Designing a minibinder for bacterial MepB

Our starting design is a helical minibinder of 80 residues, set against the bacterial protein MepB.

Target: MKEIVSDYQQEIESKEYKACSYKINGIKIIERTAKRTPKKIGQFVTCWKRNKNGITEPHKQTDDFEFFIIKAITKNNRGFFKFPKEVLINKGIVSTEKKDGKRGFRVYPAWDKPTSKQAQKTQAWQLTYFTDESN

Starting binder: MTIEEELDEYLDGDIRVILGGEPLSPEEAELAREAVSPIFLERAAAGEDRADLEAELFSRMARTLAEYRLYIRAERRARQ

Here is the predicted structure of the unmutated complex.
Amino acid sequence: MKEIVSDYQQEIESKEYKACSYKINGIKIIERTAKRTPKKIGQFVTCWKRNKNGITEPHKQTDDFEFFIIKAITKNNRGFFKFPKEVLINKGIVSTEKKDGKRGFRVYPAWDKPTSKQAQKTQAWQLTYFTDESN
Amino acid sequence: MTIEEELDEYLDGDIRVILGGEPLSPEEAELAREAVSPIFLERAAAGEDRADLEAELFSRMARTLAEYRLYIRAERRARQ
């Protein structure tokens, strides 16, 4: 099926994470590009929005989007995660009435090799949603 | 490494990159540390998943800094 992109909006906030949103075939996407950090394996990404008072908050279950796309780009590797909202809710990243979500989180693309059991478990479920575009 | 040393490494290293943008003022850095230190020390000692803890620390710092910056902006307007 041919993908039709519409409603592209680049966000000035979180410029270092290349924040934008758009629709693919009418389906609302929130997109970010994750960053490497110096002390830990994996890549970190912000995924907040601001309320009307300018305070950062997590995205909510009731917000108008269906997927986060999180790009991971290094010198030698690139890929992306496509996380459905339901998964983000189940993992505590998107807020519900009962639990606040997160303003950022860490992702582990296939080429990052975390050594702790905790990080390996996180990578395992994340890779279900990952597409590796490296050569 | 102690849990306190782990927090210091995170605040001195990864958090600076994660926040991006302009460097934190000394006051902002102190507020960020105060916002997260008790929670990190308690939960890391309890063995909480470090990725989940990292996301929680970031959420607390980001909210605290946004509130502080709005407060400072409002104070400056009131002085004019």
């Amino acid at each position: 099926m041919k993908e039709i992109v519409s409603d592209y909006q680049q966000e000035i906030e979180s410029k270092e994470y290349k924040a934008c949103s758009y629709k693919i075939n009418g389906i609302k996407i929130i997109e970010r590009t994750a960053k490497r950090t110096p002390k830990k394996i994996g890549q970190f990404v912000t995924c907040w929005k601001r309320n009307k008072n300018g305070i950062t908050e997590p995205h909510k279950q009731t917000d108008d989007f269906e997927f986060f796309i999180i790009k991971a780009i290094t010198k030698n590797n690139r890929g992306f995660f496509k996380f459905p909202k339901e998964v983000l809710i189940n993992k505590g990243i998107v807020s519900t009435e009962k639990k606040d979500g997160k303003r950022g989180f860490r992702v582990y693309p296939a080429w990052d090799k975390p050594t702790s059991k905790q990080a390996q478990k996180t990578q395992a479920w994340q890779l279900t949603y990952f597409t590796d575009e490296s050569n | 490494m102690t849990i306190e040393e782990e927090l210091d490494e995170y605040l001195d290293g990864d958090i600076r990159v994660i926040l991006g943008g302009e460097p934190l003022s000394p006051e902002e850095a102190e507020l960020a540390r105060e916002a997260v230190s008790p929670i990190f020390l308690e939960r890391a000692a309890a063995g909480e998943d470090r990725a989940d803890l990292e996301a929680e620390l970031f959420s607390r710092m980001a909210r605290t800094l946004a509130e502080y910056r709005l407060y400072i902006r409002a104070e400056r307007r009131a002085r004019q």

The binder's first helix lies along a target loop, where its Asp14 hydrogen-bonds to the backbone of Lys39 and Lys40 and forms a salt bridge with nearby Arg106. Its third helix crosses the target's strands, placing Phe58 among Phe44, Thr46, Trp48, Arg103 and Gly104. Every structure and outcome here is computed, and none has been checked by experiment. Each design is compared with the reference, the best so far, which at first is this one.

1. What does Ser59Gln do to recognition of the target? Predicted recognition suffers greatly. In the reference, this third-helix serine rests against the target's Arg103 and hydrogen-bonds to its backbone. Glutamine may be too long for so close an approach, but the variant cannot be placed reliably, so that remains an inference.

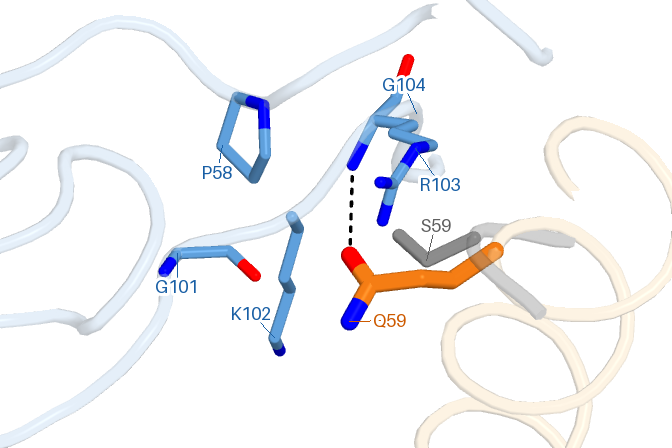
Ser59Gln near the target's Lys102, Arg103 and Gly104, with the old side chain gray, the new one orange and target residues blue. In every panel, a dashed line is a polar contact in that particular model; the description keeps to bonds found in a majority of the models.

2. Does Asp49Arg help, hurt or make no difference? It hurts predicted binding. The aspartate, in the loop before the third helix, lies against the target's Gln118. Arginine only grazes that residue, and the binder's Gly47 loses its backbone hydrogen bond to it. New contacts with the target's Lys39 and Lys40 do not compensate, perhaps because added positive charge suits this lysine-rich face poorly.

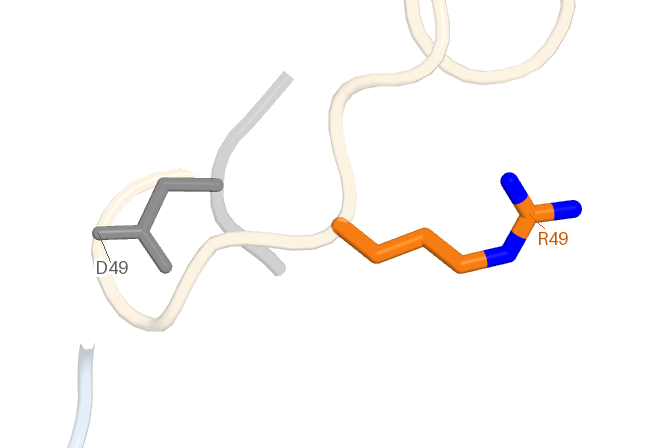
Asp49Arg, with the old binder laid onto the new pose and no target residue close enough to draw.

3. Can Ile18Tyr be regarded as beneficial? No, it is predicted to be detrimental. Tyrosine keeps this first-helix position's contacts with the target's Tyr17, Thr37 and Phe44 and adds a hydrogen bond to Arg106. However, the binder's Asp14 loses touch with Thr37 and its salt bridge to Arg106, while its Val17 trades a backbone bond to Lys35 for one to Tyr17. The bulky ring seems to unsettle its neighbours.

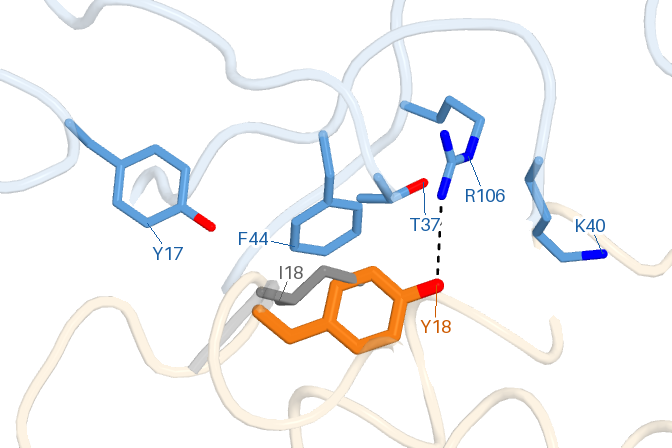
Ile18Tyr among the target's Tyr17, Thr37, Phe44 and Arg106.

4. If you tried Leu70Phe, what would you anticipate? Essentially no change in predicted binding. Far along the third helix, leucine touches the target's Gly54 and Ile55, whereas phenylalanine meets Asn53. One peripheral contact apparently serves as well as another. The bond from the binder's Gly47 to the target's Gln118 disappears here too, without evident cost. The reference keeps leucine.

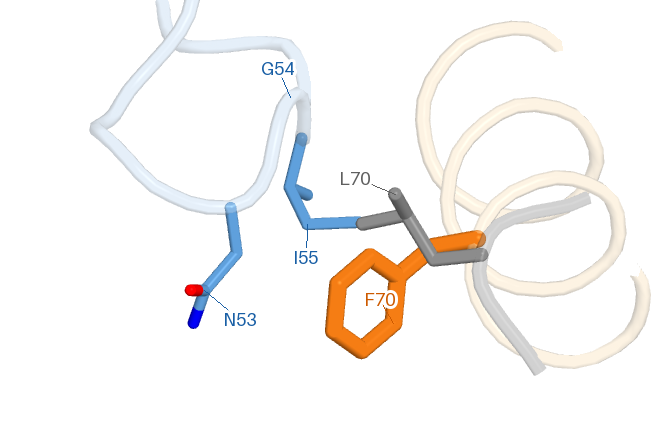
Leu70Phe beside the target's Asn53, Gly54 and Ile55.

5. After Ala66Arg, does the binder attach better? No, it is predicted to attach less well. The third-helix alanine sits against the target's Ile55. Arginine gives that up for a salt bridge with the target's Glu13, but also comes close to the target's Arg50. Repulsion and the lost nonpolar contact plausibly outweigh the new charge pair.

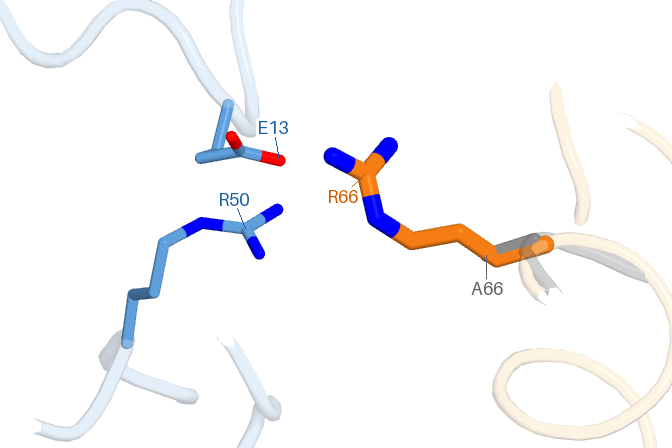
Ala66Arg with the target's Glu13 and Arg50, the old binder laid onto the new pose.

6. How does Glu48His/Phe58Arg affect recognition? Predicted recognition falls sharply, and no dependable pose emerges. The loop residue Glu48 only brushes the target's Gln118, while Phe58 fills the patch around Phe44 and Trp48. Replacing that ring with a positive charge beside the target's Arg103 is the likelier cause, although the substitutions are not tested apart.

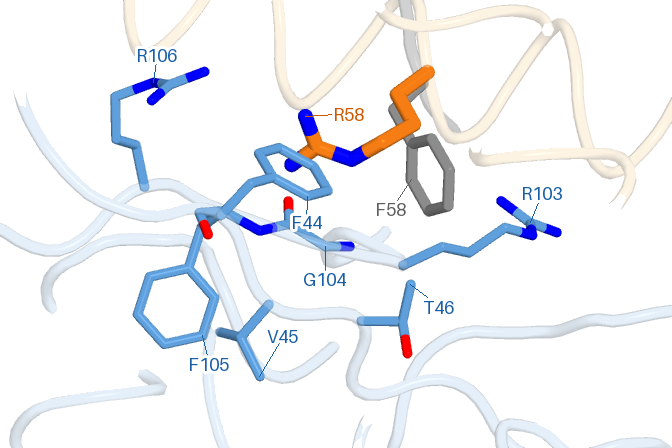
Phe58Arg near the target's Phe44, Thr46, Arg103 and Arg106, the variant laid onto the earlier pose.

7. How would you rate Gly47Val/Phe58Tyr? It hurts predicted binding badly, leaving the binder's position uncertain. In the reference, Gly47 bonds through its backbone to the target's Gln118, and glycine permits loop shapes that branched valine resists. Tyrosine keeps the ring that meets the target's Phe44 and Trp48 but adds a hydroxyl needing room and a partner. This design alone cannot apportion the blame.

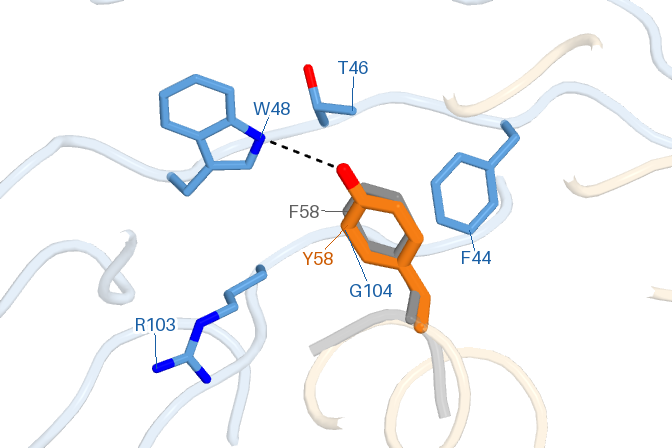
Phe58Tyr among the target's Phe44, Thr46, Trp48, Arg103 and Gly104.

8. Is Asp14Arg/Ala62Val good for engagement of the target? No, it is strongly detrimental in the prediction, which settles on no convincing arrangement. Arginine cannot accept the hydrogen bonds that Asp14 takes from the target's Lys39 and Lys40 backbone, and it should repel Arg106. Valine also adds branched bulk where the third-helix alanine touches the target's Trp48. Either could contribute.

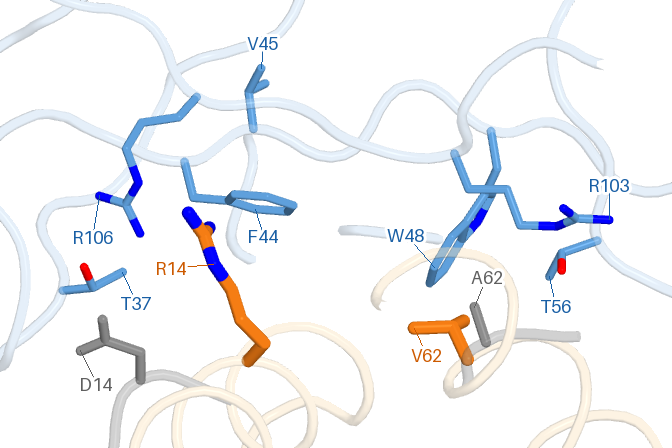
Asp14Arg/Ala62Val near the target's Thr37, Trp48, Thr56 and Arg106, the variant laid onto the earlier pose.

9. What would you expect from Leu70Tyr? Predicted binding is essentially unchanged, and leucine stays. Like phenylalanine, tyrosine leaves the target's Gly54 and Ile55 for Asn53, and its hydroxyl finds no hydrogen bond there. This edge of the interface appears indifferent among these side chains.

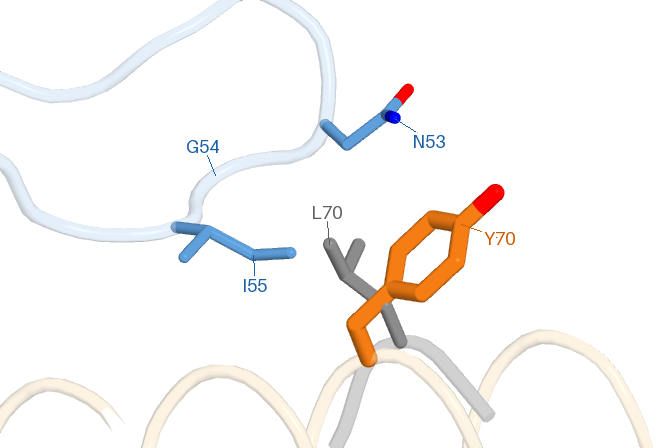
Leu70Tyr beside the target's Asn53, Gly54 and Ile55.

10. Does Glu48Asn/Glu54Phe make the binder attach better? No, predicted attachment is far poorer, with no trustworthy pose. Glu48 has little contact to lose, but Glu54, on the third helix, lies against the target's Phe44 and pairs with Arg106. Phenylalanine cannot make that salt bridge, which probably matters, though the loop substitution may share responsibility.

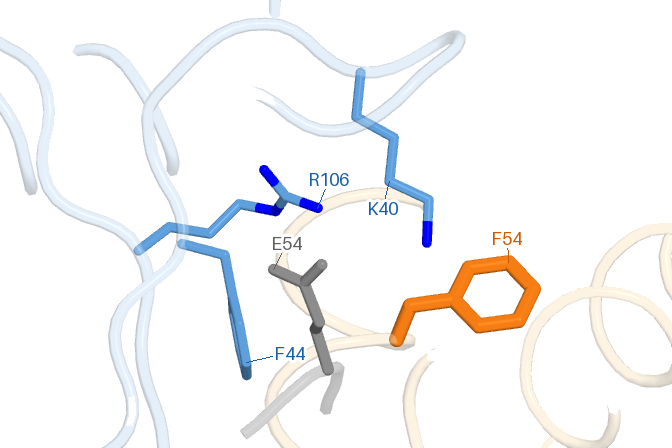
Glu54Phe near the target's Lys40, Phe44 and Arg106.

11. What becomes of recognition with Phe58Gln/Ala62Leu? It is predicted to suffer severely, and the binder cannot be positioned with confidence. Both original residues touch the target's Trp48. Glutamine removes a broad aromatic surface, while leucine, a helical turn away, may fit poorly where alanine sat. Their effects cannot be separated.

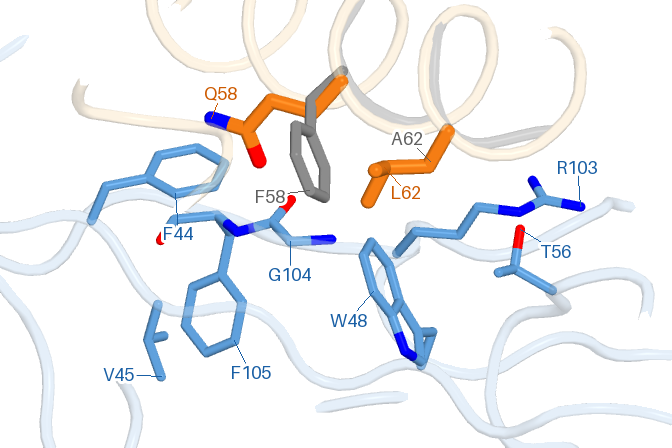
Phe58Gln/Ala62Leu near the target's Phe44, Trp48, Thr56 and Arg103, the variant laid onto the earlier pose.

12. Is Tyr10Gln/Gly47Gln helpful, harmful or neutral? Very harmful to predicted binding, again without a reliable pose. The first-helix Tyr10 scarcely reaches the target's Lys40, and Gly47's bond to Gln118 has already seemed dispensable, so the contacts explain little. Both designs that replace this glycine fare badly, suggesting that the loop's shape depends on it, but each carries another substitution.

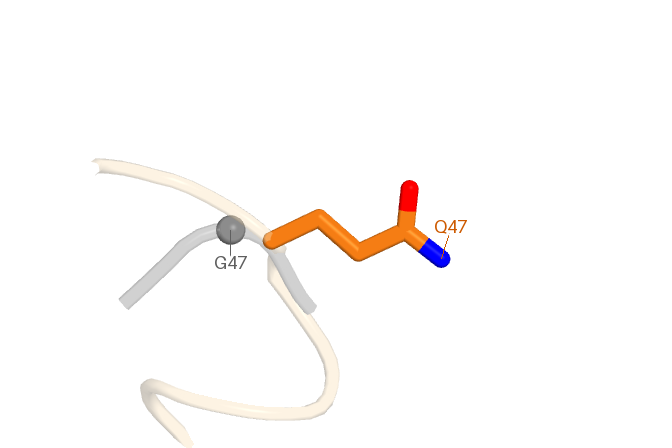
Gly47Gln, with no target residue close enough to draw.

13. Can we count Ala51Asp as beneficial? Yes, predicted engagement improves. Early in the third helix, alanine hardly reaches the target's Tyr108. Aspartate rests against it, hydrogen-bonds to it and forms a salt bridge with Lys40. The binder's Glu54 also pairs with Lys40, and Asp52 takes over from Glu56 at the target's Lys102. A short acid seems well matched to this basic patch, despite some packing lost elsewhere. This design becomes the reference.

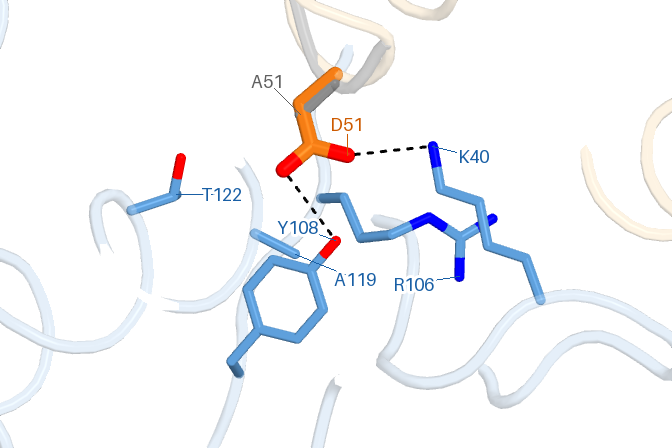
Ala51Asp among the target's Lys40, Arg106 and Tyr108.

14. What would you anticipate from Phe58Tyr/Ala62His? An improvement in predicted binding. Tyrosine keeps phenylalanine's contacts and adds a hydrogen bond to the target's Trp48. Histidine still touches Trp48, as alanine did, and also reaches and hydrogen-bonds to Thr56. The binder's Glu67 and Leu70 leave the target's Ile55, apparently an affordable loss. Neither substitution earns sole credit, but tyrosine can evidently fit, which casts suspicion on Gly47Val in design 7, although the background differs. Both join Asp51 in the new reference.

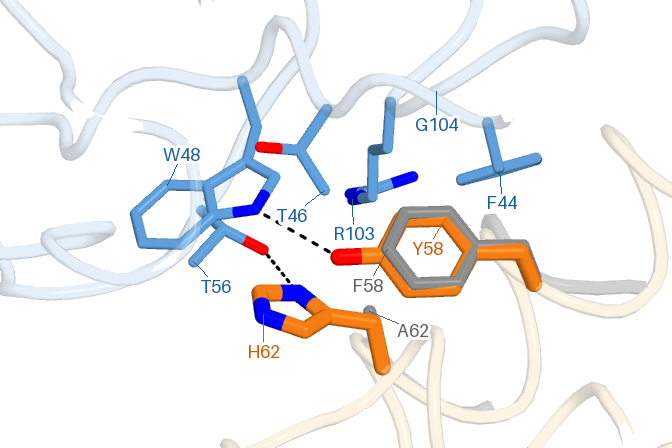
Phe58Tyr/Ala62His among the target's Phe44, Thr46, Trp48, Thr56 and Arg103.

15. With Val17Ile/Ser59Asp, does the binder hold on better? No, it is predicted to hold far less well. Aspartate keeps serine's contact with the target's Arg103 and adds a salt bridge and a backbone hydrogen bond. But where valine met the target's Lys35 and Pro38, isoleucine makes no lasting contact. The binder's Asp14, Ile18 and Gly21 also lose contacts with the target's Lys40, Thr37 and Glu16, respectively. The first helix seems to loosen, and either substitution could be responsible.

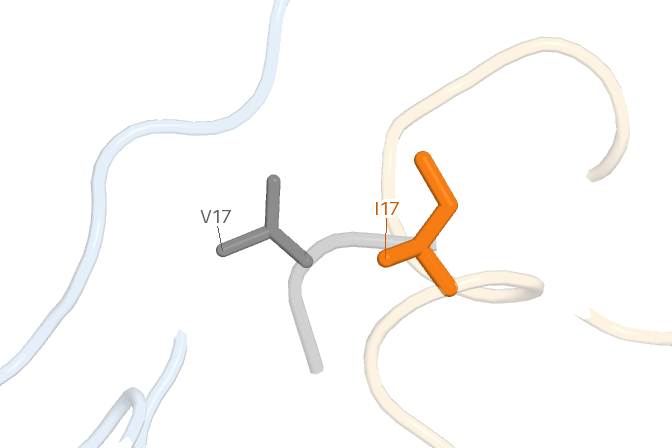
Val17Ile, with the old binder laid onto the new pose and no target residue close enough to draw.

16. What effect does Asp52Glu have on recognition? Predicted recognition looks essentially the same. Either acid at this third-helix position forms a salt bridge with the target's Lys102, whose flexible side chain presumably accommodates the difference in length. The reference keeps aspartate.

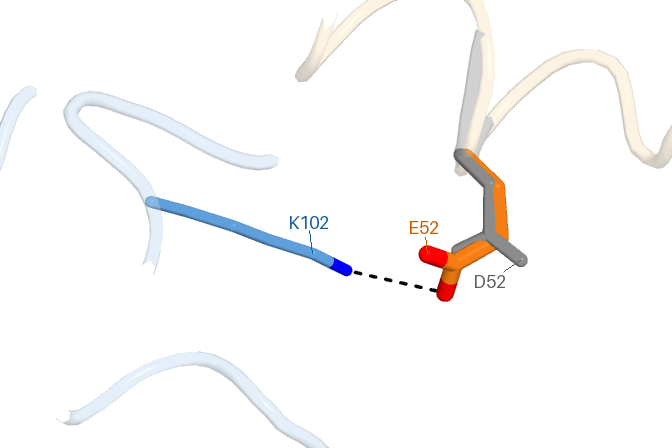
Asp52Glu with the target's Lys102.

The best design overall is therefore design 14, carrying Ala51Asp/Phe58Tyr/Ala62His. Its interface is modelled with confidence, and it is predicted to bind far better than the start.

Final binder: MTIEEELDEYLDGDIRVILGGEPLSPEEAELAREAVSPIFLERAAAGEDRDDLEAELYSRMHRTLAEYRLYIRAERRARQ

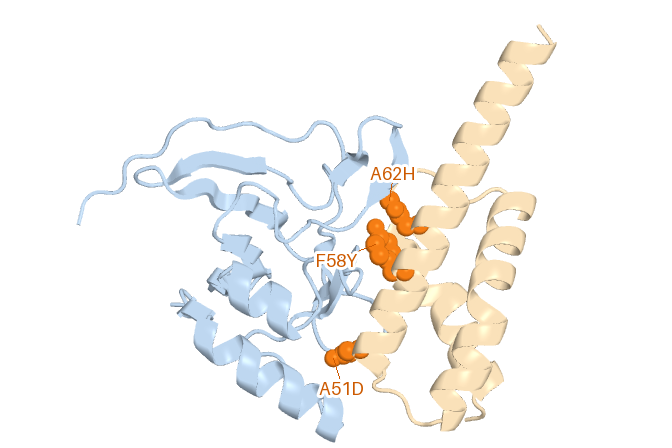
The final complex, with the target pale blue, the binder pale orange and side chains that differ from the start as orange spheres.

What, then, does MepB want? The predictions favor an aromatic ring at binder position 58 against the target's Phe44 and Trp48, best of all tyrosine paired with His62, which bonds to Thr56. They favor acids facing the basic rim: the binder's Asp14 at the Lys39 and Lys40 backbone, Asp51 at Lys40 and Tyr108, Glu54 at Arg106, and either acid at 52 for Lys102. They also favor keeping compact Val17 and Ile18 against the target's loops, small Ser59 and probably Gly47, though the evidence for 14, 17, 47, 54, 58 and 62 comes from paired substitutions. Position 70 is permissive. They disfavor added arginines on the binding face, extra bulk at 18 or 59, and new bonds bought by disturbing neighbouring contacts.